# Side-chain changes in a minibinder for glutaredoxin 2

The starting design is a 93-residue minibinder modelled against glutaredoxin 2 from Caballeronia glebae.

Target sequence: MTSVSGAPFVLYGRAWCHLCGDMRAELEPIAARHGLGVEWIDIDEDPLLEARYDERVPVLTLDGVELCQYRLDARAVHAALGARRP

Starting design: GEILTVRLRKRRREKRRARRLPEGYRLVREITVKVRREDLPEAIKRLLRRVGGSNAEEAYEDYSGADEIEEDEDGNTILYFLDGRSLYEVRIQ

Computed backbone of the complex, before any changes:
């Protein structure tokens, strides 16, 4: 699934998922500092996403490229931001 | 242009009747973007279409309005669109 223009971060998660909430809270200030939008998607609302991400959530992507799962990897996020075209 | 934050939240009804929106609706998708004020109408339509809110997009486009319009504590506008079991909340700040 491709991201919405202006929201290049996509975080795949579930309701009632502690790790998903933690990653979302950690990502928000980073995204805000870079002026980038964030999309959060509950995978249980889409059978294709559930099939792809079941047992793997939370999964964070930037511009469609998976950066980390389970816990935010700040180094991976900042490296990806640094490599991002302006 | 002025840069605004648009936060669209798509919710699904969990309970048969809520006393007040968005009570009784579970968050299932949220998109936050920054847009220029002059791009705001198209950005809202685009976000609504992306999350499957074509009826909400149509209502916004023809200016028949949201089902509810509220302000948060900071004076930011919140639009609510009801569509079956889905609730689309558009917050502009």
């Amino acid at each position: 699934m491709t991201s919405v223009s202006g929201a290049p971060f996509v975080l795949y998660g579930r309701a009632w998922c502690h790790l998903c909430g933690d990653m979302r809270a950690e990502l928000e200030p980073i995204a805000a500092r870079h002026g980038l939008g964030v999309e959060w998607i509950d995978i249980d609302e889409d059978p294709l996403l559930e099939a792809r991400y079941d047992e793997r959530v939370p999964v964070l992507t930037l511009d469609g490229v998976e950066l980390c799962q389970y816990r935010l990897d700040a180094r991976a996020v900042h490296a990806a931001l640094g490599a991002r075209r302006p | 242009g002025e840069i605004l934050t648009v936060r669209l939240r798509k919710r699904r009804r969990e309970k048969r009747r809520a006393r007040r929106l968005p009570e009784g609706y579970r968050l299932v998708r949220e998109i936050t973007v920054k847009v220029r004020r002059e791009d705001l109408p198209e950005a809202i339509k685009r976000l609504l279409r992306r999350v499957g809110g074509s009826n909400a997009e149509e209502a916004y486009e023809d200016y028949s309005g949201a089902d509810e319009i509220e302000e948060d504590e900071d004076g930011n506008t919140i639009l609510y669109f009801l569509d079956g079991r889905s609730l689309y909340e558009v917050r502009i700040q």

The binder's second strand pairs with a target strand: binder Val28, Glu30 and Thr32 make backbone hydrogen bonds to target Asp42, Trp40 and Val38, respectively. Binder arginines form salt bridges with target Glu39, Asp42 and Glu45. All structures and binding effects here are computational predictions, not experimental measurements.

Each mutant is compared with the parent sequence, the best design so far. Changes always refer to the binder.

## 1. R29V

Predicted affinity falls sharply with R29V. Binder Arg29, on the pairing strand, forms a salt bridge with target Glu39 and rests against target Ile41. Valine has neither the charge nor the reach, which may explain why the mutant cannot be placed reliably.

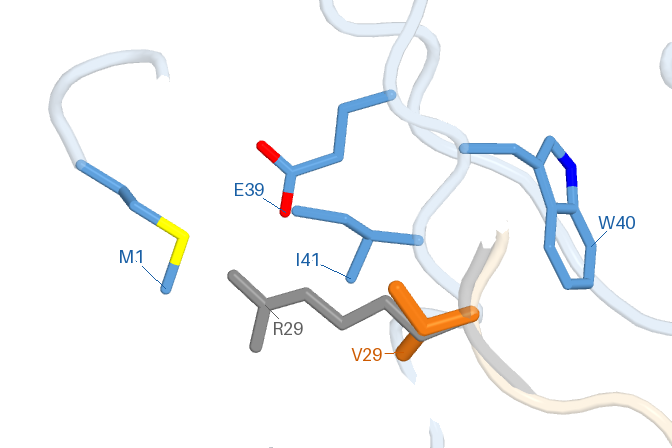
R29V overlaid on the parent pose near target Glu39 and Ile41, with the old side chain gray, the new one orange and target residues blue. Throughout, dashed lines are the polar contacts of just the one model drawn; only those that persist from model to model count as bonds in the text.

## 2. R12M + E30A

R12M + E30A is predicted to be very damaging, and the binding mode becomes uncertain. In the parent, first-strand Arg12 pairs with target Glu45, and Glu30 with target Arg24. Neither replacement can form a salt bridge, so either could be responsible.

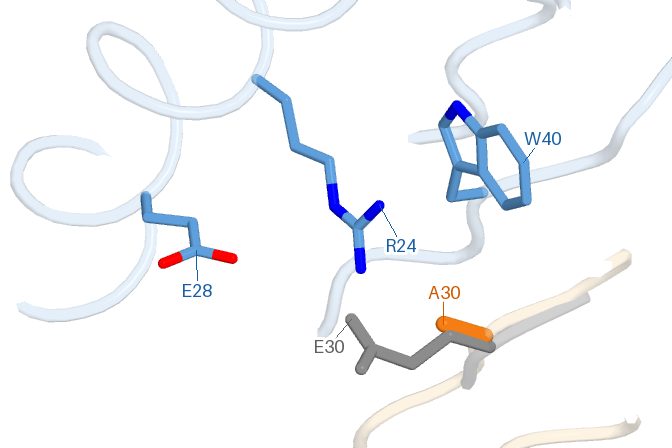
E30A overlaid on the parent pose, with target Arg24, Glu28 and Trp40.

## 3. L27F

With L27F, the modelled interaction gets much weaker. Binder Leu27 lies against target Trp40. Although phenylalanine is also hydrophobic, no dependable pose emerges, perhaps because its rigid ring fits poorly here.

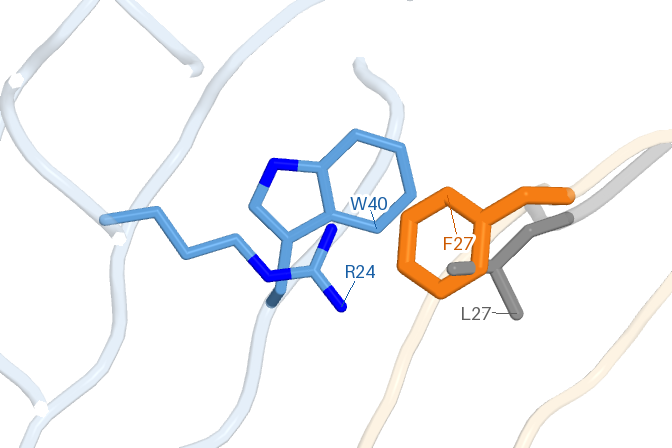
L27F overlaid on the parent pose beside target Arg24 and Trp40.

## 4. E30D + R46L

E30D + R46L is inferior by the score, and its placement is unresolved. Aspartate keeps the charge of binder Glu30 but is one carbon shorter, possibly too short to pair well with target Arg24. Helical Arg46 only grazes target Val4 and Ser5 in the parent, but its replacement may also contribute.

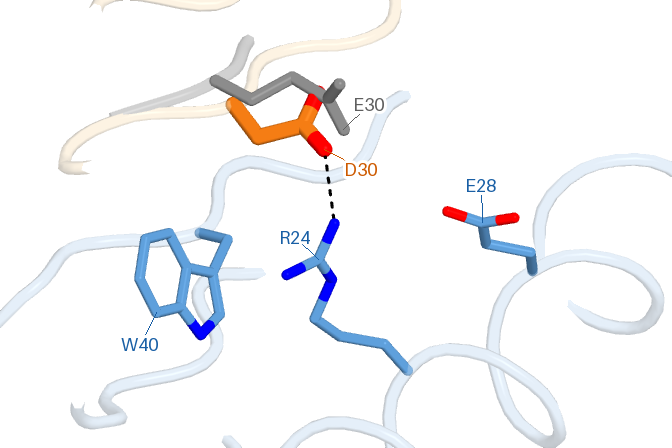
E30D with target Arg24, Glu28 and Trp40.

## 5. R46W + R50N

Predicted affinity falls steeply for R46W + R50N, with no convincing arrangement of the complex. From the binder's first helix, Arg50 hydrogen-bonds to the backbone of target Thr2, touches Ser3 and Val4, and forms a salt bridge with Glu39. Short, neutral asparagine probably cannot do all this, and a bulky tryptophan at binder position 46 may add crowding.

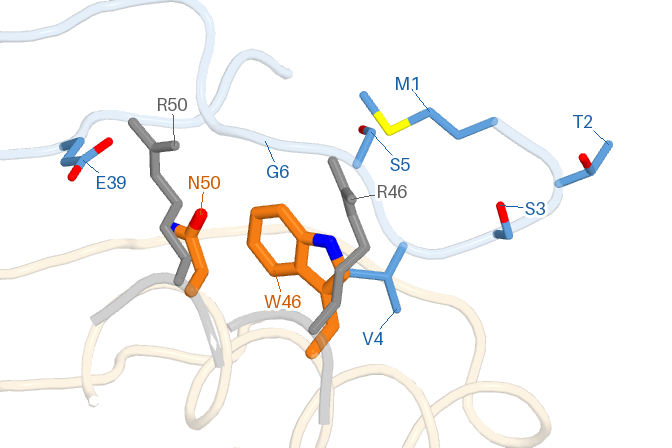
R46W + R50N with target Met1 through Gly6 and Glu39.

## 6. R29Q + K34D

R29Q + K34D is predicted to be highly damaging and leaves the docking in doubt. Glutamine is polar but cannot replace the ionic link from binder Arg29 to target Glu39. That loss would agree with R29V, although the charge reversal at binder Lys34, which merely brushes target Gly35, could also matter.

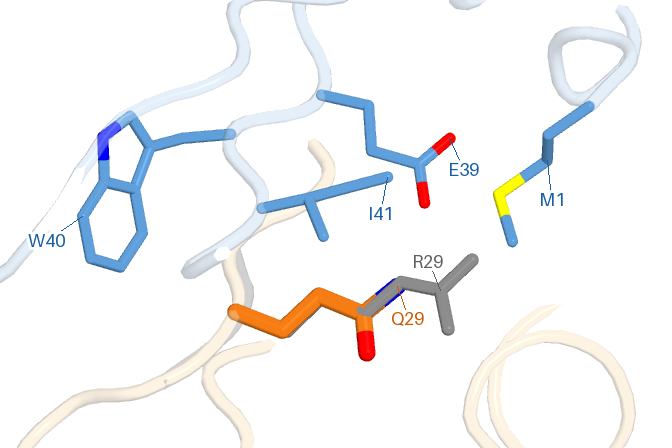
R29Q overlaid on the parent pose near target Glu39 and Ile41.

## 7. T32I

The modelled interaction gets much stronger with T32I. Isoleucine keeps threonine's backbone hydrogen bond to target Val38 and adds side-chain contact with Glu28 on the target helix, while binder Arg50 loses touch with target Ser3. Both residues are β-branched and suit a strand, but the larger, nonpolar isoleucine probably covers this surface better. This mutant becomes the parent sequence.

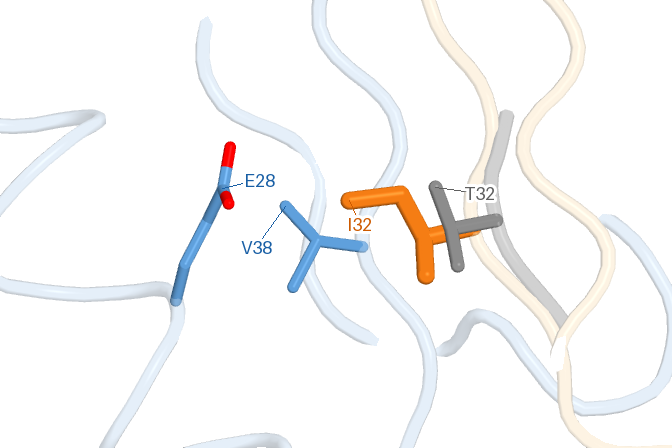
T32I with target Glu28 and Val38.

## 8. K34F + E42R

Predicted affinity rises with K34F + E42R. Where binder Lys34 only skimmed target Gly35, phenylalanine settles against Ala32, Gly35 and Leu36, at the end of the target helix and the following loop. Binder position 42, in the first helix, makes no lasting contact before or after. The ring's nonpolar packing is the likelier cause, though it is not tested alone. Both changes are carried forward.

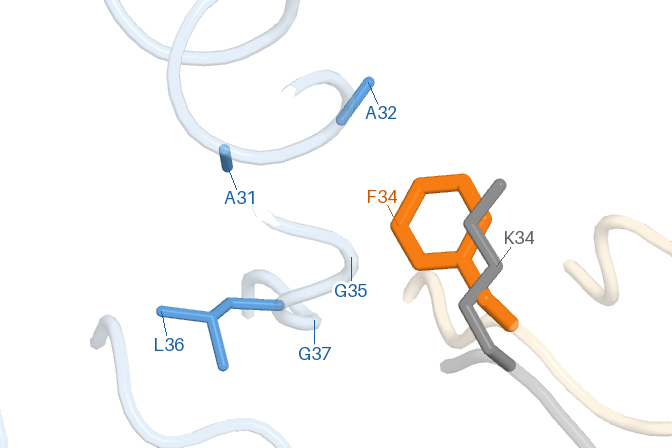
K34F with target Ala31, Ala32, Gly35, Leu36 and Gly37.

## 9. L27N + I32F

L27N + I32F is predicted to be tolerated, with no clear gain. Binder Asn27 trades leucine's packing on target Trp40 for glancing contact with Trp40 and Arg24. Binder Phe32 keeps the backbone bond and spreads over target Glu28, Gly37 and Val38. A loss at one site may offset a gain at the other. The parent sequence stays.

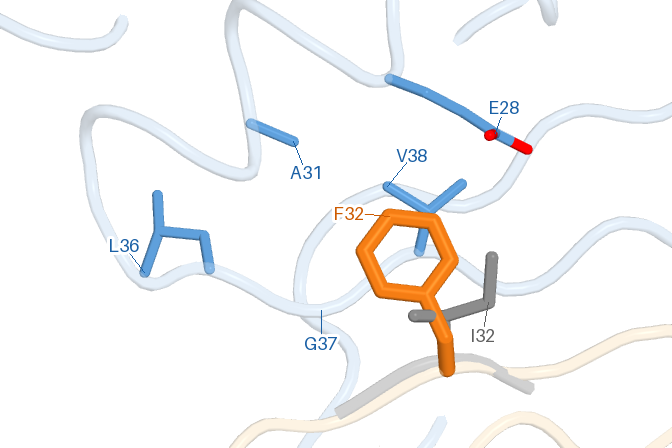
I32F with target Glu28, Ala31, Gly37 and Val38.

## 10. E30Q

E30Q is far inferior by the score and yields no trustworthy pose. Glutamine nearly matches glutamate in shape, so this change chiefly tests charge. The salt bridge from binder Glu30 to target Arg24 apparently outweighs any repulsion from nearby target Glu28.

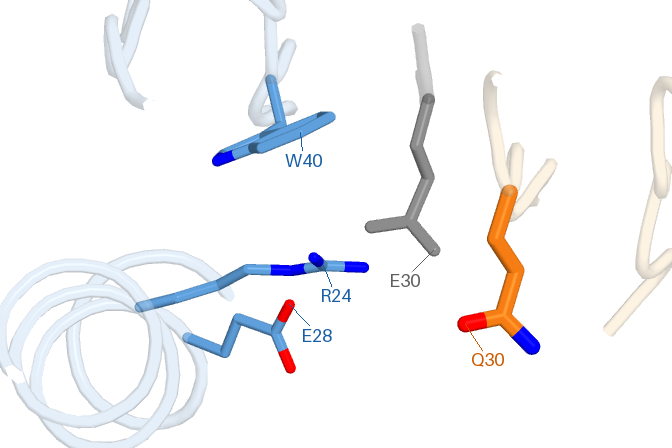
E30Q overlaid on the parent pose near target Arg24, Glu28 and Trp40.

## 11. L27E + E30F

For L27E + E30F, the modelled interaction gets far weaker. Binder Glu27 still lies against target Trp40 and takes over the salt bridge to Arg24. Binder Phe30 contacts both of those residues and preserves the backbone bond to Trp40. The contacts look reasonable and do not explain the drop, but moving the acid seems no substitute for Glu30.

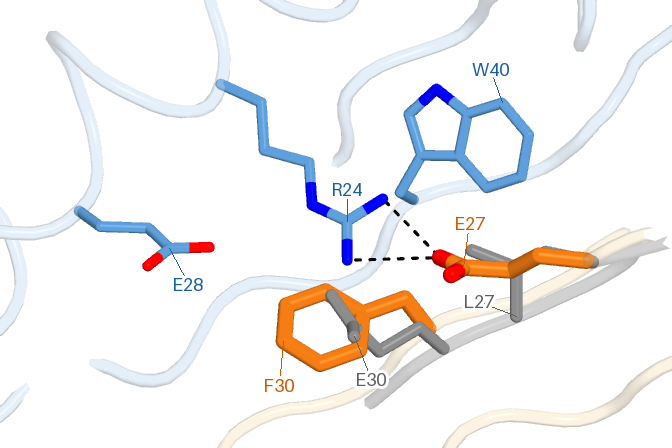
L27E + E30F with target Arg24, Glu28 and Trp40.

## 12. K15E + L27V

K15E + L27V is predicted to be advantageous. Binder Val27 rests on target Trp40 as leucine did, and loop position 15 has no persistent target contact with either charge. The contacts therefore leave the gain unexplained, though valine's preference for strands might help. Both changes enter the parent sequence.

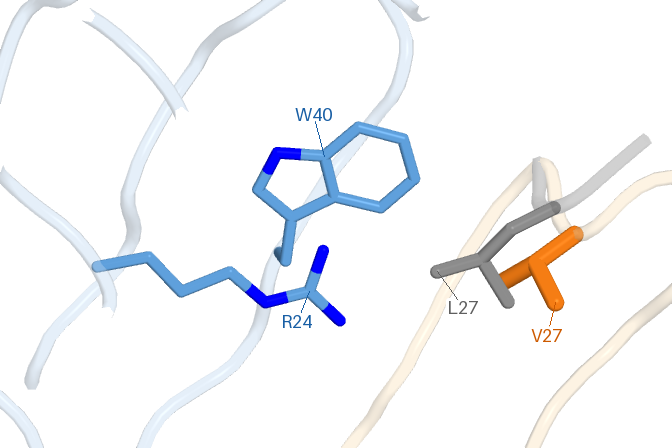
L27V beside target Arg24 and Trp40.

## 13. V27R + I32P

Predicted affinity falls heavily with V27R + I32P, and the model finds no reliable placement. Proline lacks an amide hydrogen and distorts strands, so it probably disrupts the backbone pairing that binder Ile32 makes with target Val38. Arginine replaces valine's compact contact with target Trp40 and might also be repelled by target Arg24.

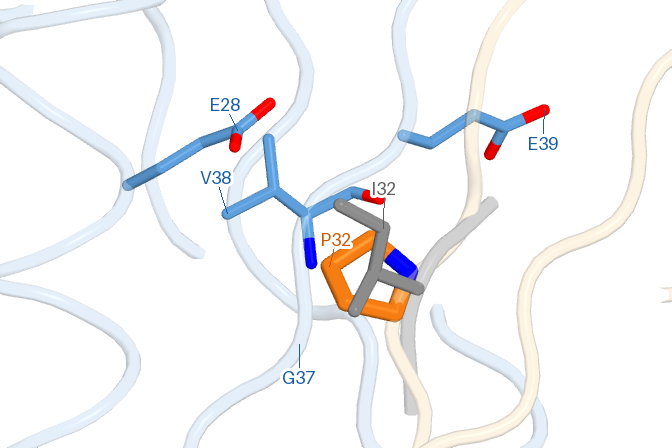
I32P overlaid on the parent pose near target Glu28, Gly37, Val38 and Glu39.

## 14. R7V + E71I

R7V + E71I leaves predicted affinity about the same. First-strand Arg7 forms a salt bridge with target Glu28 in the current parent, and valine loses it. Third-strand position 71 has no steady target contact either way. Meanwhile, binder Leu47 gains contact with target Val4, and binder Arg50 with target Ser3. The bridge seems dispensable or compensated, and the parent is kept.

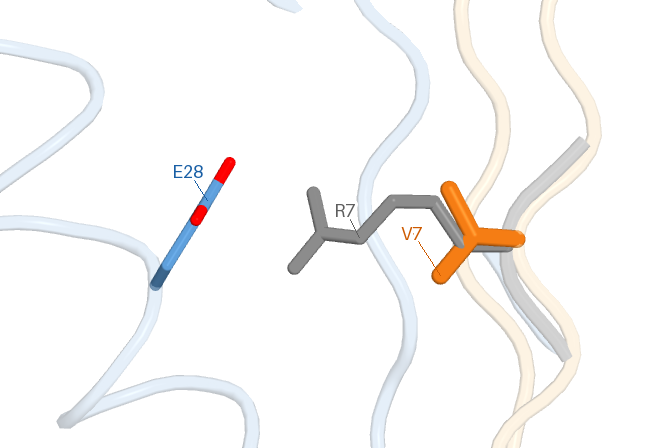
R7V with target Glu28.

## 15. E30S + F34Y

E30S + F34Y is predicted to be severely damaging, with an ill-defined binding mode. Serine cannot keep the salt bridge to target Arg24, while tyrosine adds a hydroxyl to the ring that lay against target Ala32, Gly35 and Leu36. Given E30Q, the lost charge could suffice, so tyrosine cannot be judged separately.

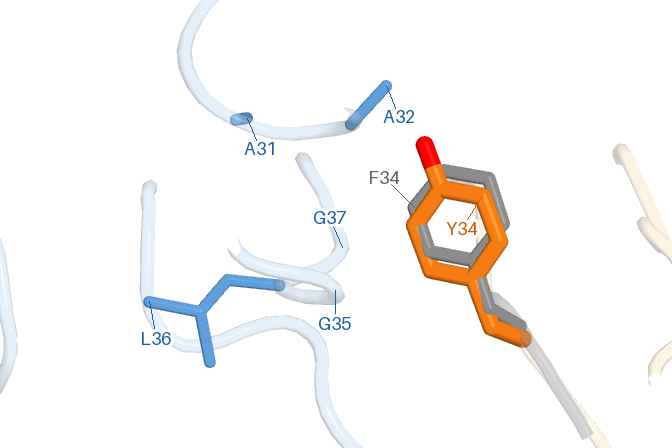
F34Y overlaid on the parent pose near target Ala32, Gly35 and Leu36.

## 16. E68R

The modelled interaction is essentially unchanged by E68R. Neither side chain at this third-strand position engages the target consistently. Binder Arg7 now comes near the like-charged target Arg24, without evident cost. The change is not retained.

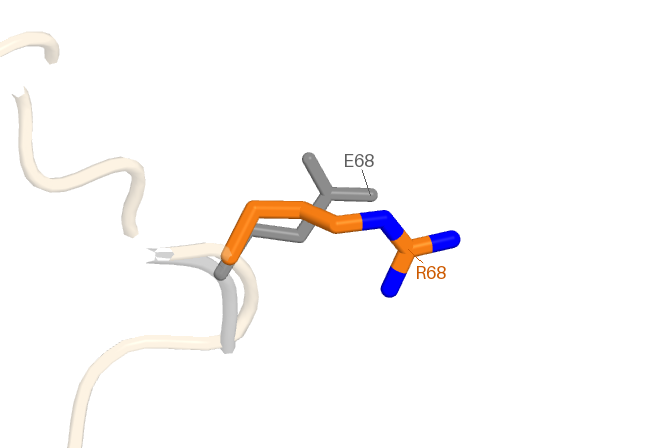
E68R, with no target residue close enough to be drawn.

## What this target wants from a binder

The best design comes from mutant 12 and carries K15E + L27V + T32I + K34F + E42R. It is far superior to the start by the score, and its interface is predicted with confidence.

Final design: GEILTVRLRKRRREERRARRLPEGYRVVREIIVFVRREDLPRAIKRLLRRVGGSNAEEAYEDYSGADEIEEDEDGNTILYFLDGRSLYEVRIQ

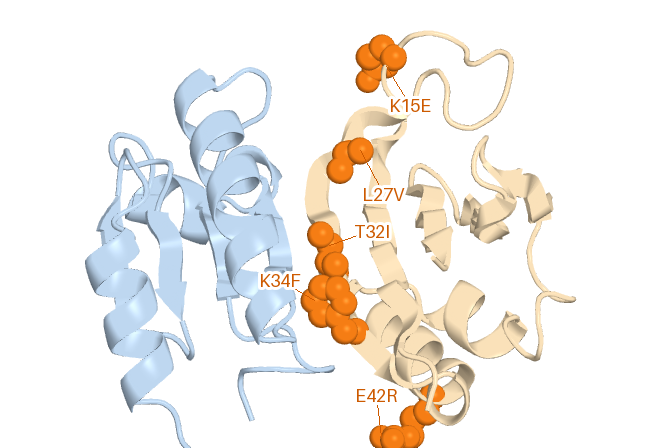
The final complex, with the target pale blue, the binder pale orange and side chains that differ from the start as orange spheres.

The predictions favor an intact strand, with binder positions 28, 30 and 32 hydrogen-bonded to the backbone of target Asp42, Trp40 and Val38. They favor binder Glu30 facing target Arg24 and binder Arg29 facing target Glu39, each supported by a single change. Binder Arg12, Arg26 and Arg50 also meet the target's acidic residues, but their individual contributions are untested.

Nonpolar packing completes the modelled interface. Isoleucine at binder position 32 gives the clearest predicted gain. Phenylalanine at 34, on the target's helix end, and compact valine at 27, against target Trp40, are also favored, though each arrives with a second change.

The predictions argue against removing the charge at binder position 29 or 30, against phenylalanine at 27 and, less directly, against shortening Glu30 or placing proline in the pairing strand.